Mutating a nanobody against an MmcQ/YjbR family protein

The target is an MmcQ/YjbR family DNA-binding protein from Eubacteriales.

Target sequence: MTGRELTGLCLTWPDAYEDYPFGDEWAVLRHRGTHKIFAMVFEREGKLLMNLKCEPMQAEFWRKVHPQVTPGYHMNKTHWNTIDVNGGLEEETLRGMIDHSWELTAPRERRKSR

Starting nanobody, numbered sequentially along the chain: ELQLVESGGGLVQAGGSLTVSCAASGRTDRTDPMAWSRQAPGKERELVAGIKLGIKLVYADTVKGRFTISRDNAKNTLYLQMNSLKPEDTAMYYCAAFAQNDGRGFSFKTYWGQGTQVTVSG

Structure prediction before any mutation:
Amino acid sequence: MTGRELTGLCLTWPDAYEDYPFGDEWAVLRHRGTHKIFAMVFEREGKLLMNLKCEPMQAEFWRKVHPQVTPGYHMNKTHWNTIDVNGGLEEETLRGMIDHSWELTAPRERRKSR
Amino acid sequence: ELQLVESGGGLVQAGGSLTVSCAASGRTDRTDPMAWSRQAPGKERELVAGIKLGIKLVYADTVKGRFTISRDNAKNTLYLQMNSLKPEDTAMYYCAAFAQNDGRGFSFKTYWGQGTQVTVSG
Repeated sequence: MTGRELTGLCLTWPDAYEDYPFGDEWAVLRHRGTHKIFAMVFEREGKLLMNLKCEPMQAEFWRKVHPQVTPGYHMNKTHWNTIDVNGGLEEETLRGMIDHSWELTAPRERRKSR
Repeated sequence: ELQLVESGGGLVQAGGSLTVSCAASGRTDRTDPMAWSRQAPGKERELVAGIKLGIKLVYADTVKGRFTISRDNAKNTLYLQMNSLKPEDTAMYYCAAFAQNDGRGFSFKTYWGQGTQVTVSG
């Protein structure tokens, strides 16, 4: 998966748009209404990486299960993970993590039922 | 909607054993992965054990060798067998699932139970 394909995938979530506040190196995926970040897409050391927000307990779980999941790079490490996107993680799992981050950052009135 | 209900907590002497259970109902097709967490008074909630079916069981370092997570898929019930209990294991134990309850298939929204109290007297 390329960075363009990954950004395109993130844009399929409701009200998502891409922003480049730090130049072309980091794509920032935001909610249109609030402008809150739900994903960041970047490359480092030849790897395609993505930062996603995650409920702290779930974040700790994924880090123990998947070597592709590490504490957030340049983000709050309690609430954010960094994903090695091409490191062998199943697509279904990746999509679930994107959706989780999107939900956590959405305005309260648009969040799914608990 | 997915619902999680814990049971089996209680008072146990140090060195004793206890099994807590978590029954899932509603969208039981969306209960993988699952986990146990705990929260002691004045402390933050922490992961205790987790299961992702077909892949891995995980444990906090503080419970390895003493606690066993397991799941009965036919009953949609998650278990935590706790052996060699210590006073520091005293906490409210919460069941969690990282699943979408409305059939979307790709969400890892966290669902929590209400908790069951485990008290270890020393």

All structures and binding outcomes here are computed predictions, not assay measurements.

1. If binder Phe98 to Ala goes ahead, the baseline (the best design so far) is predicted to remain by far the better binder. In CDR3, Phe98 rests against target Gln58 and Phe61. With alanine, the nanobody cannot be placed reliably, suggesting that this position needs hydrophobic bulk.

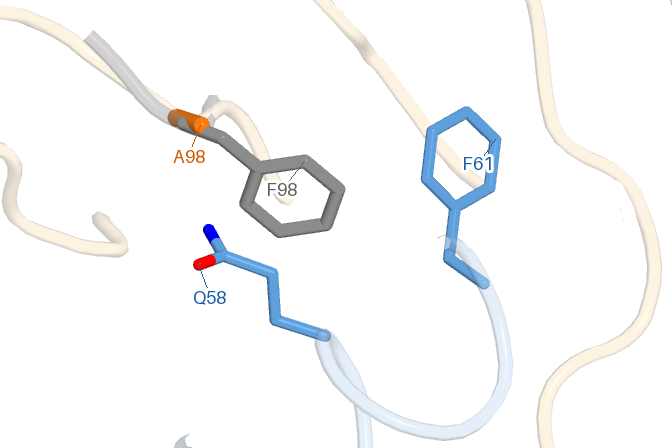
Phe98 to Ala beside target Gln58 and Phe61, with the old side chain gray, the new one orange and target residues blue. In every panel, a dashed line is a polar contact in that particular model; a bond that most other predictions lack is treated as absent in the text.

2. Under Phe106 to Arg and Thr110 to Asn, predicted affinity holds steady, and the baseline stays. Arg106 trades packing against target Glu92 and Arg95 for a salt bridge to Glu92, perhaps an even exchange. Asn110 preserves the hydrogen bond to target Gln58.

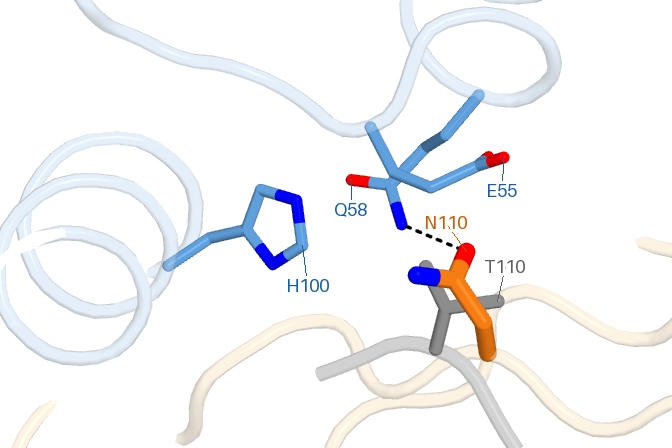
Thr110 to Asn, with target Glu55, Gln58 and His100.

3. Under Phe108 to Lys, modelled binding is essentially unaffected, and the mutation is not kept. The ring's packing against target Trp62, Thr93, Gly96 and Met97 disappears, but backbone hydrogen bonds to target Gln58 and His100 survive. A new salt bridge from binder Arg104 to target Glu103 may compensate.

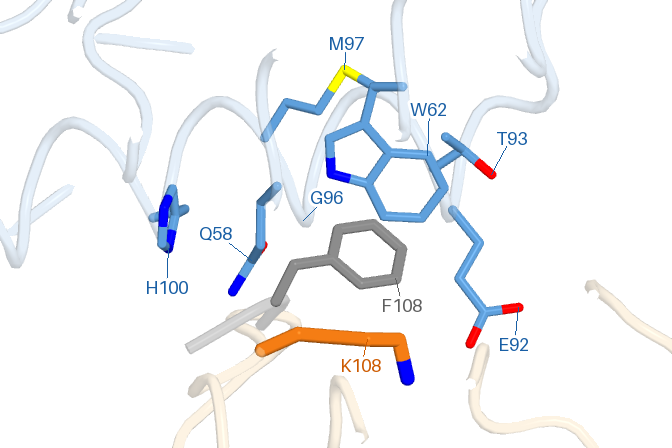
Phe108 to Lys, with target Trp62, Thr93, Gly96 and Met97.

4. Change: Arg104 to Lys, Ser107 to Thr, Phe108 to Leu and Thr110 to Ser. Predicted hold on the target: looser. Leu108 loses target Thr93 and the backbone bond to Gln58, while Thr107 and Ser110 retain their hydrogen bonds. Since lysine at 108 is tolerated, reduced packing alone is an incomplete explanation.

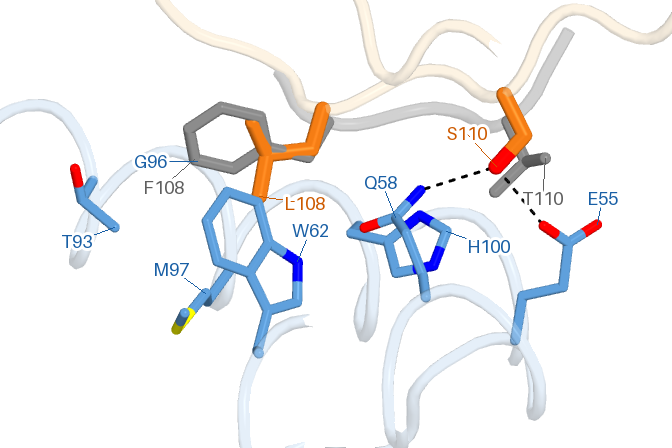
Phe108 to Leu and Thr110 to Ser, with target Glu55, Gln58, Trp62 and Thr93.

5. Following Gln100 to Arg and Asp102 to Ser, the complex is predicted to be more stable, and this variant becomes the baseline. Neither original residue has a steady partner, whereas Arg100 forms a salt bridge with target Glu92. Ser102 makes no lasting contact, though removing a negative charge may also suit this acidic surface.

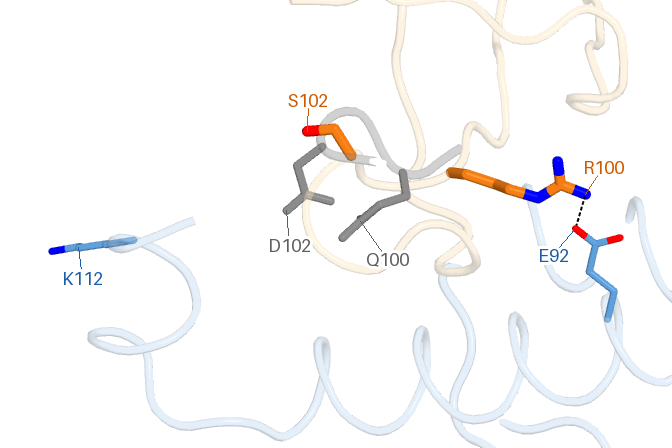
Gln100 to Arg and Asp102 to Ser, with target Glu92 and Lys112.

6. If Thr31 to Ile, Pro33 to Ala, Arg104 to Pro and Phe106 to Gly go ahead, the baseline is expected to remain the better binder. In this baseline, Arg104 pairs with target Asp99 and Glu103, and Phe106 lies against target Trp13, Arg95 and Asp99. Those interactions largely vanish, and Ala33 loses target Trp62. Any of these losses could contribute.

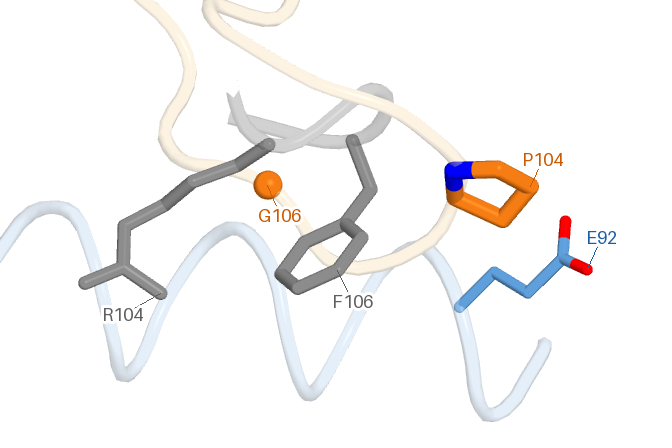
Arg104 to Pro and Phe106 to Gly near target Glu92, with the old binder overlaid on the new pose.

7. Under Phe98 to Leu and Ser107 to Thr, predicted affinity goes down. Leu98 adds contact with target Met57 and Trp62, but binder Ser37 and Arg45 lose Met57, and Thr107 lacks serine's hydrogen bond to target Asp99. Wider contact at one position need not improve the whole fit.

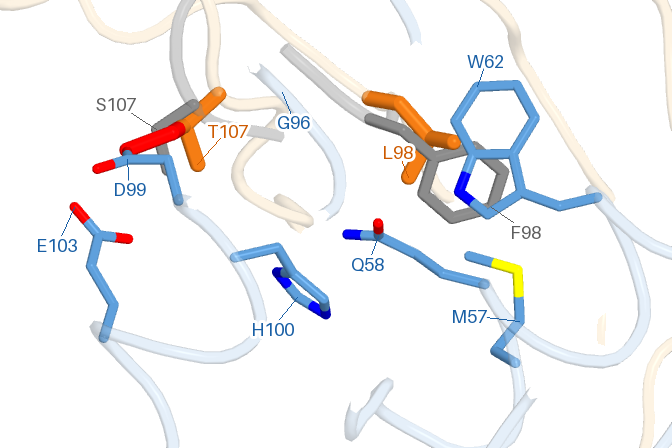
Phe98 to Leu and Ser107 to Thr, with target Met57, Trp62 and Asp99.

8. Under Phe106 to Arg and Thr110 to Gln, computed binding is far worse. Arg106 gives up the ring's packing and only grazes target Gly96 and Asp99. Unlike in variant 2, it makes no salt bridge to target Glu92, possibly because binder Arg100 now claims that partner. Gln110 still hydrogen-bonds to target Gln58, but loses the baseline's bond to Glu55.

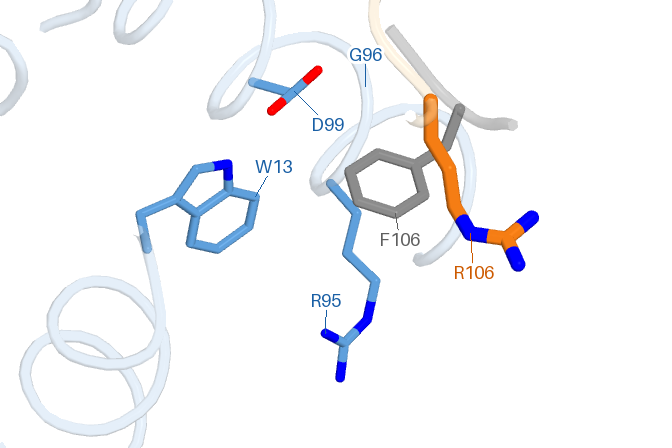
Phe106 to Arg, with target Trp13, Arg95, Gly96 and Asp99.

9. Change: Pro33 to Ala. Predicted hold on the target: looser. This CDR1 proline touches target Phe61 and Trp62, while alanine reaches only Phe61. Proline rings sit well against aromatic faces, and binder Phe98's new contact with Trp62 apparently does not make up the loss.

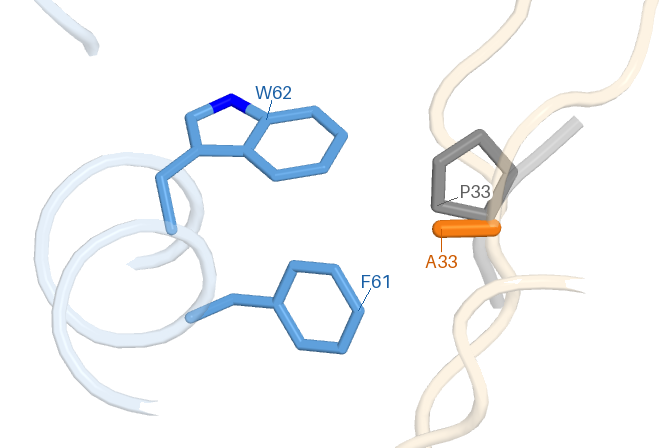
Pro33 to Ala, with target Phe61 and Trp62.

10. Following Ser107 to Gly, the modelled complex is more stable, and the mutation joins the baseline. Serine's hydrogen bond to target Asp99 goes, but binder Ser102 takes up that partner and Arg100 bonds to the backbone of target Glu92. Small, flexible glycine may let CDR3 settle more favorably against the target helix.

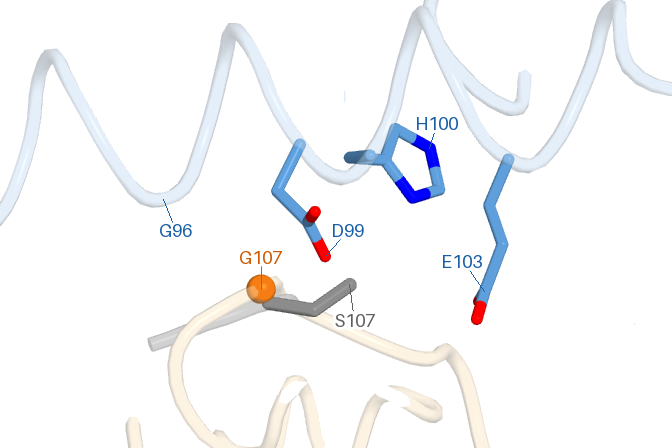
Ser107 to Gly, with target Gly96, Asp99 and His100.

11. If Gly105 to Tyr goes ahead, the baseline is predicted to be roughly matched, so it stays. Where glycine has no steady contact, tyrosine lies against target Trp13 and Asp99 and bonds to the Thr12 backbone. Losses nearby may cancel this gain: binder Ser102, Gly103 and Arg104 release target Asp99, Glu103 and Trp13, respectively.

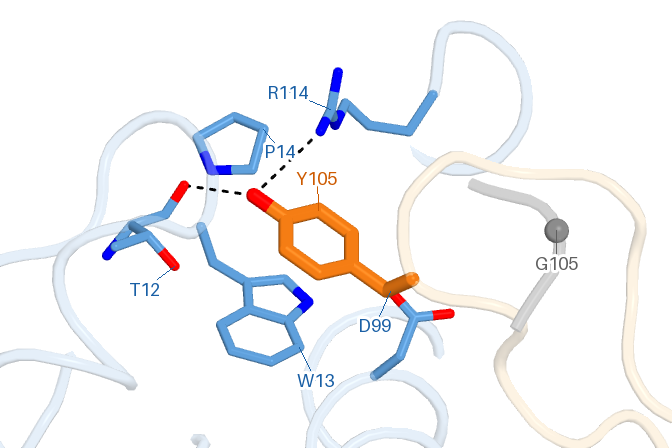
Gly105 to Tyr near target Thr12, Trp13 and Asp99, with the old binder overlaid on the new pose.

12. Under Pro33 to Ala, Arg104 to Pro, Phe106 to Gly and Lys109 to Tyr, expected affinity falls. Tyr109 gains a hydrogen bond to target Glu103, but positions 104 and 106 stop packing against target Trp13 and Asp99, and Ala33 again misses Trp62. As in variant 6, the losses seem to dominate.

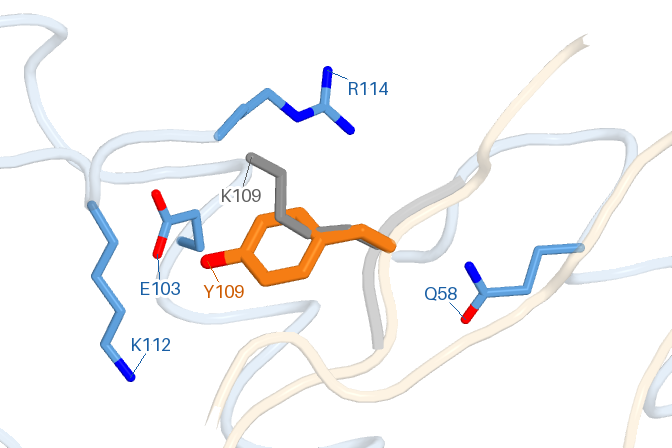
Lys109 to Tyr, with target Gln58 and Glu103.

13. Under Phe98 to Ser, Arg100 to Ser, Phe106 to Tyr and Lys109 to Tyr, predicted binding is far worse. No dependable pose emerges, so new contacts cannot be read. The small residue at 98 recalls variant 1, although the other mutations may share responsibility.

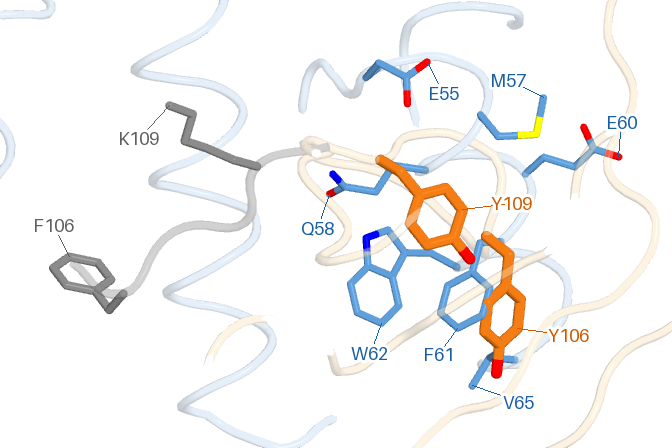
Phe106 to Tyr and Lys109 to Tyr, overlaid on the earlier design's pose, with target Met57, Gln58 and Phe61.

14. Change: Ile55 to Gly and Asn101 to Thr. Modelled hold on the target: looser. Ile55 in CDR2 only brushes target Val65 and His66, and neither new residue makes steady contact. The cost may be indirect, as binder Phe98 loses target Met57, and binder Ser102 and Gly103 lose their hydrogen bonds.

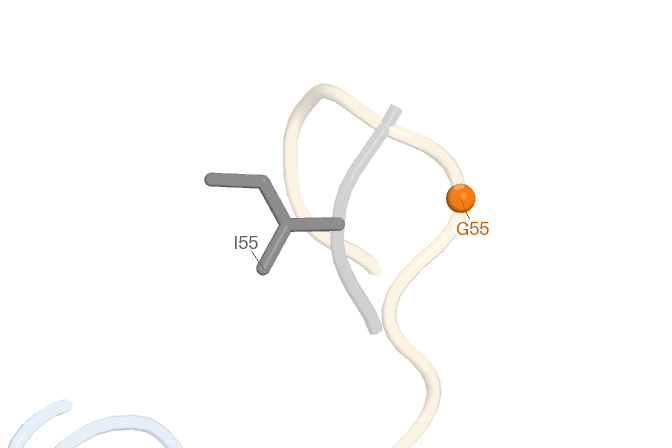
Ile55 to Gly, with the old binder overlaid on the new pose and no target residue close enough to draw.

15. Following Ile51 to Asp, Ser102 to Asp, Phe106 to Tyr and Phe108 to Met, the predicted complex is much less stable. Asp102 loses the bond to target Asp99, plausibly through charge repulsion. Packing also thins: Tyr106 retains only target Arg95, and Met108 loses target Thr93 and Met97. Position 51 stays marginal to the interface.

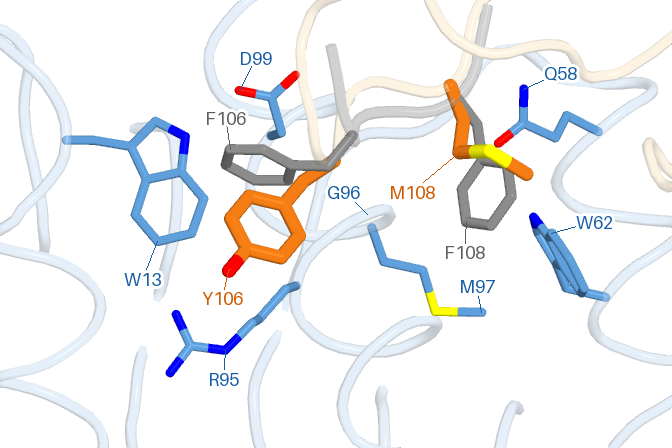
Phe108 to Met and Phe106 to Tyr, with target Trp13, Trp62, Arg95 and Met97.

16. If Pro33 to Tyr, Ser102 to Tyr, Gly103 to His and Gly107 to Pro go ahead, the baseline is predicted to remain much the better binder. Tyr33 gains a hydrogen bond to target His66, but the pose shifts and positions 102 and 103 lose their bonds to target Asp99 and Glu103. Added bulk and stiffness may distort CDR3.

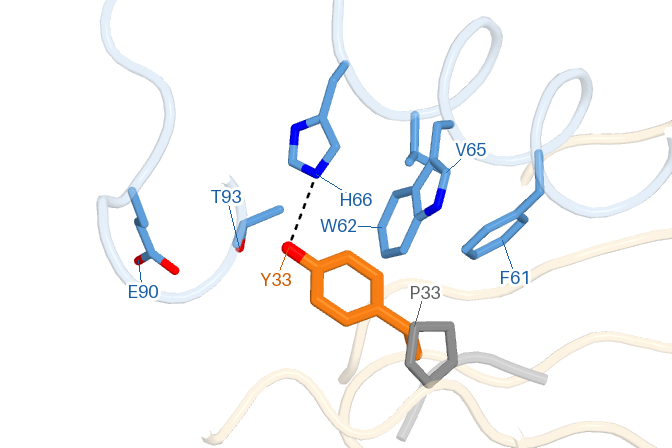
Pro33 to Tyr, with target Phe61, Trp62 and His66.

17. Under Phe98 to Ile and Ser102 to Phe, computed affinity goes down. Ile98 keeps the old contacts and adds target Trp62, though binder Ser37 and Arg45 lose Met57. Phe102 has no hydroxyl to offer target Asp99, and Arg100 loses its bond to target Glu92. Either mutation could be responsible.

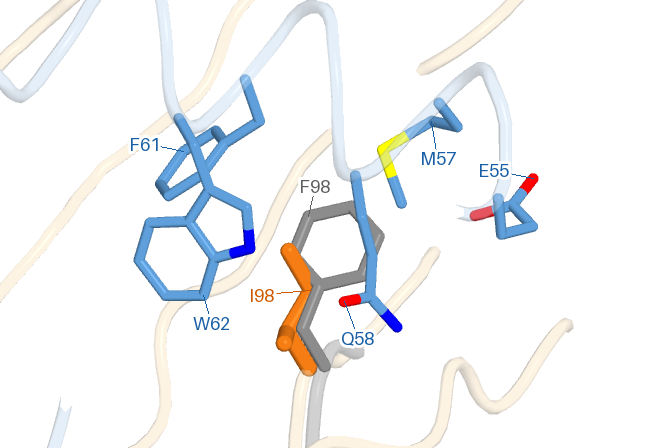
Phe98 to Ile, with target Met57, Gln58, Phe61 and Trp62.

18. Under Pro33 to Ala, Phe98 to Ile, Asn101 to Thr and Gly105 to Tyr, predicted binding is better, and all four enter the baseline. Ile98 reaches target Trp62, which Ala33 gives up, so the pair may be complementary. Tyr105 bonds to the target's Thr12 backbone and spreads over Thr12, Trp13, Pro14 and Asp99, while Thr101 just skims Asp99. Each mutation appears earlier in a neutral or poorer variant, suggesting that its value depends on its companions.

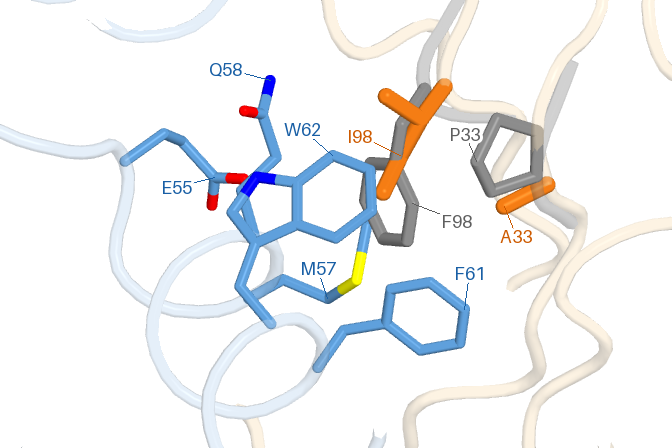
Phe98 to Ile and Pro33 to Ala, with target Met57, Gln58, Phe61 and Trp62.

19. Change: Arg100 to Ser and Lys109 to Gln. Predicted hold on the target: far looser. Ser100 no longer reaches the backbone of target Glu92, and binder Phe108 loses a backbone bond to target Gly96. Position 109 makes little contact either way, pointing to Arg100 as the likelier cause, though both mutations remove positive charge.

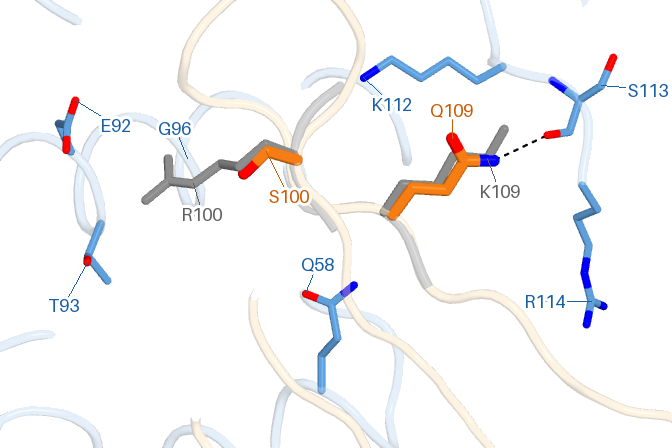
Lys109 to Gln and Arg100 to Ser, with target Gln58, Glu92, Gly96 and Arg114.

The best design is variant 18, predicted to bind far better than the start, with a confidently modelled interface. It carries Pro33 to Ala, Phe98 to Ile, Gln100 to Arg, Asn101 to Thr, Asp102 to Ser, Gly105 to Tyr and Ser107 to Gly.

Final sequence: ELQLVESGGGLVQAGGSLTVSCAASGRTDRTDAMAWSRQAPGKERELVAGIKLGIKLVYADTVKGRFTISRDNAKNTLYLQMNSLKPEDTAMYYCAAIARTSGRYFGFKTYWGQGTQVTVSG

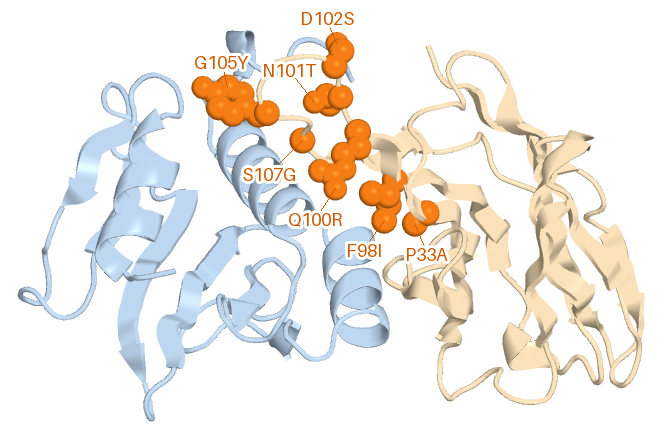
The final complex, with the target pale blue, the binder pale orange and side chains that differ from the start as orange spheres.

The predictions favor a binder that covers target Met57, Phe61 and Trp62 with a substantial hydrophobic residue at 98, supported by binder Leu47, Lys52, Val58 and Trp112. Pro33 suits Phe98, while Ala33 and Ile98 succeed only in the combination with Thr101 and Tyr105.

Along the target helix bearing Glu92 and Asp99, they favor a long, positive arginine at binder position 100, a small, polar serine at 102 and glycine at 107. Binder Tyr105 extends the interface to target Trp13, Phe108 supplies packing and backbone hydrogen bonds, and Thr110 offers a polar partner to target Glu55 and Gln58. They disfavor small residues at 98 and, on the evidence of combined mutations, shortening Arg100, placing acid or bulk at 102, or replacing Arg104 and Phe106 with proline and glycine.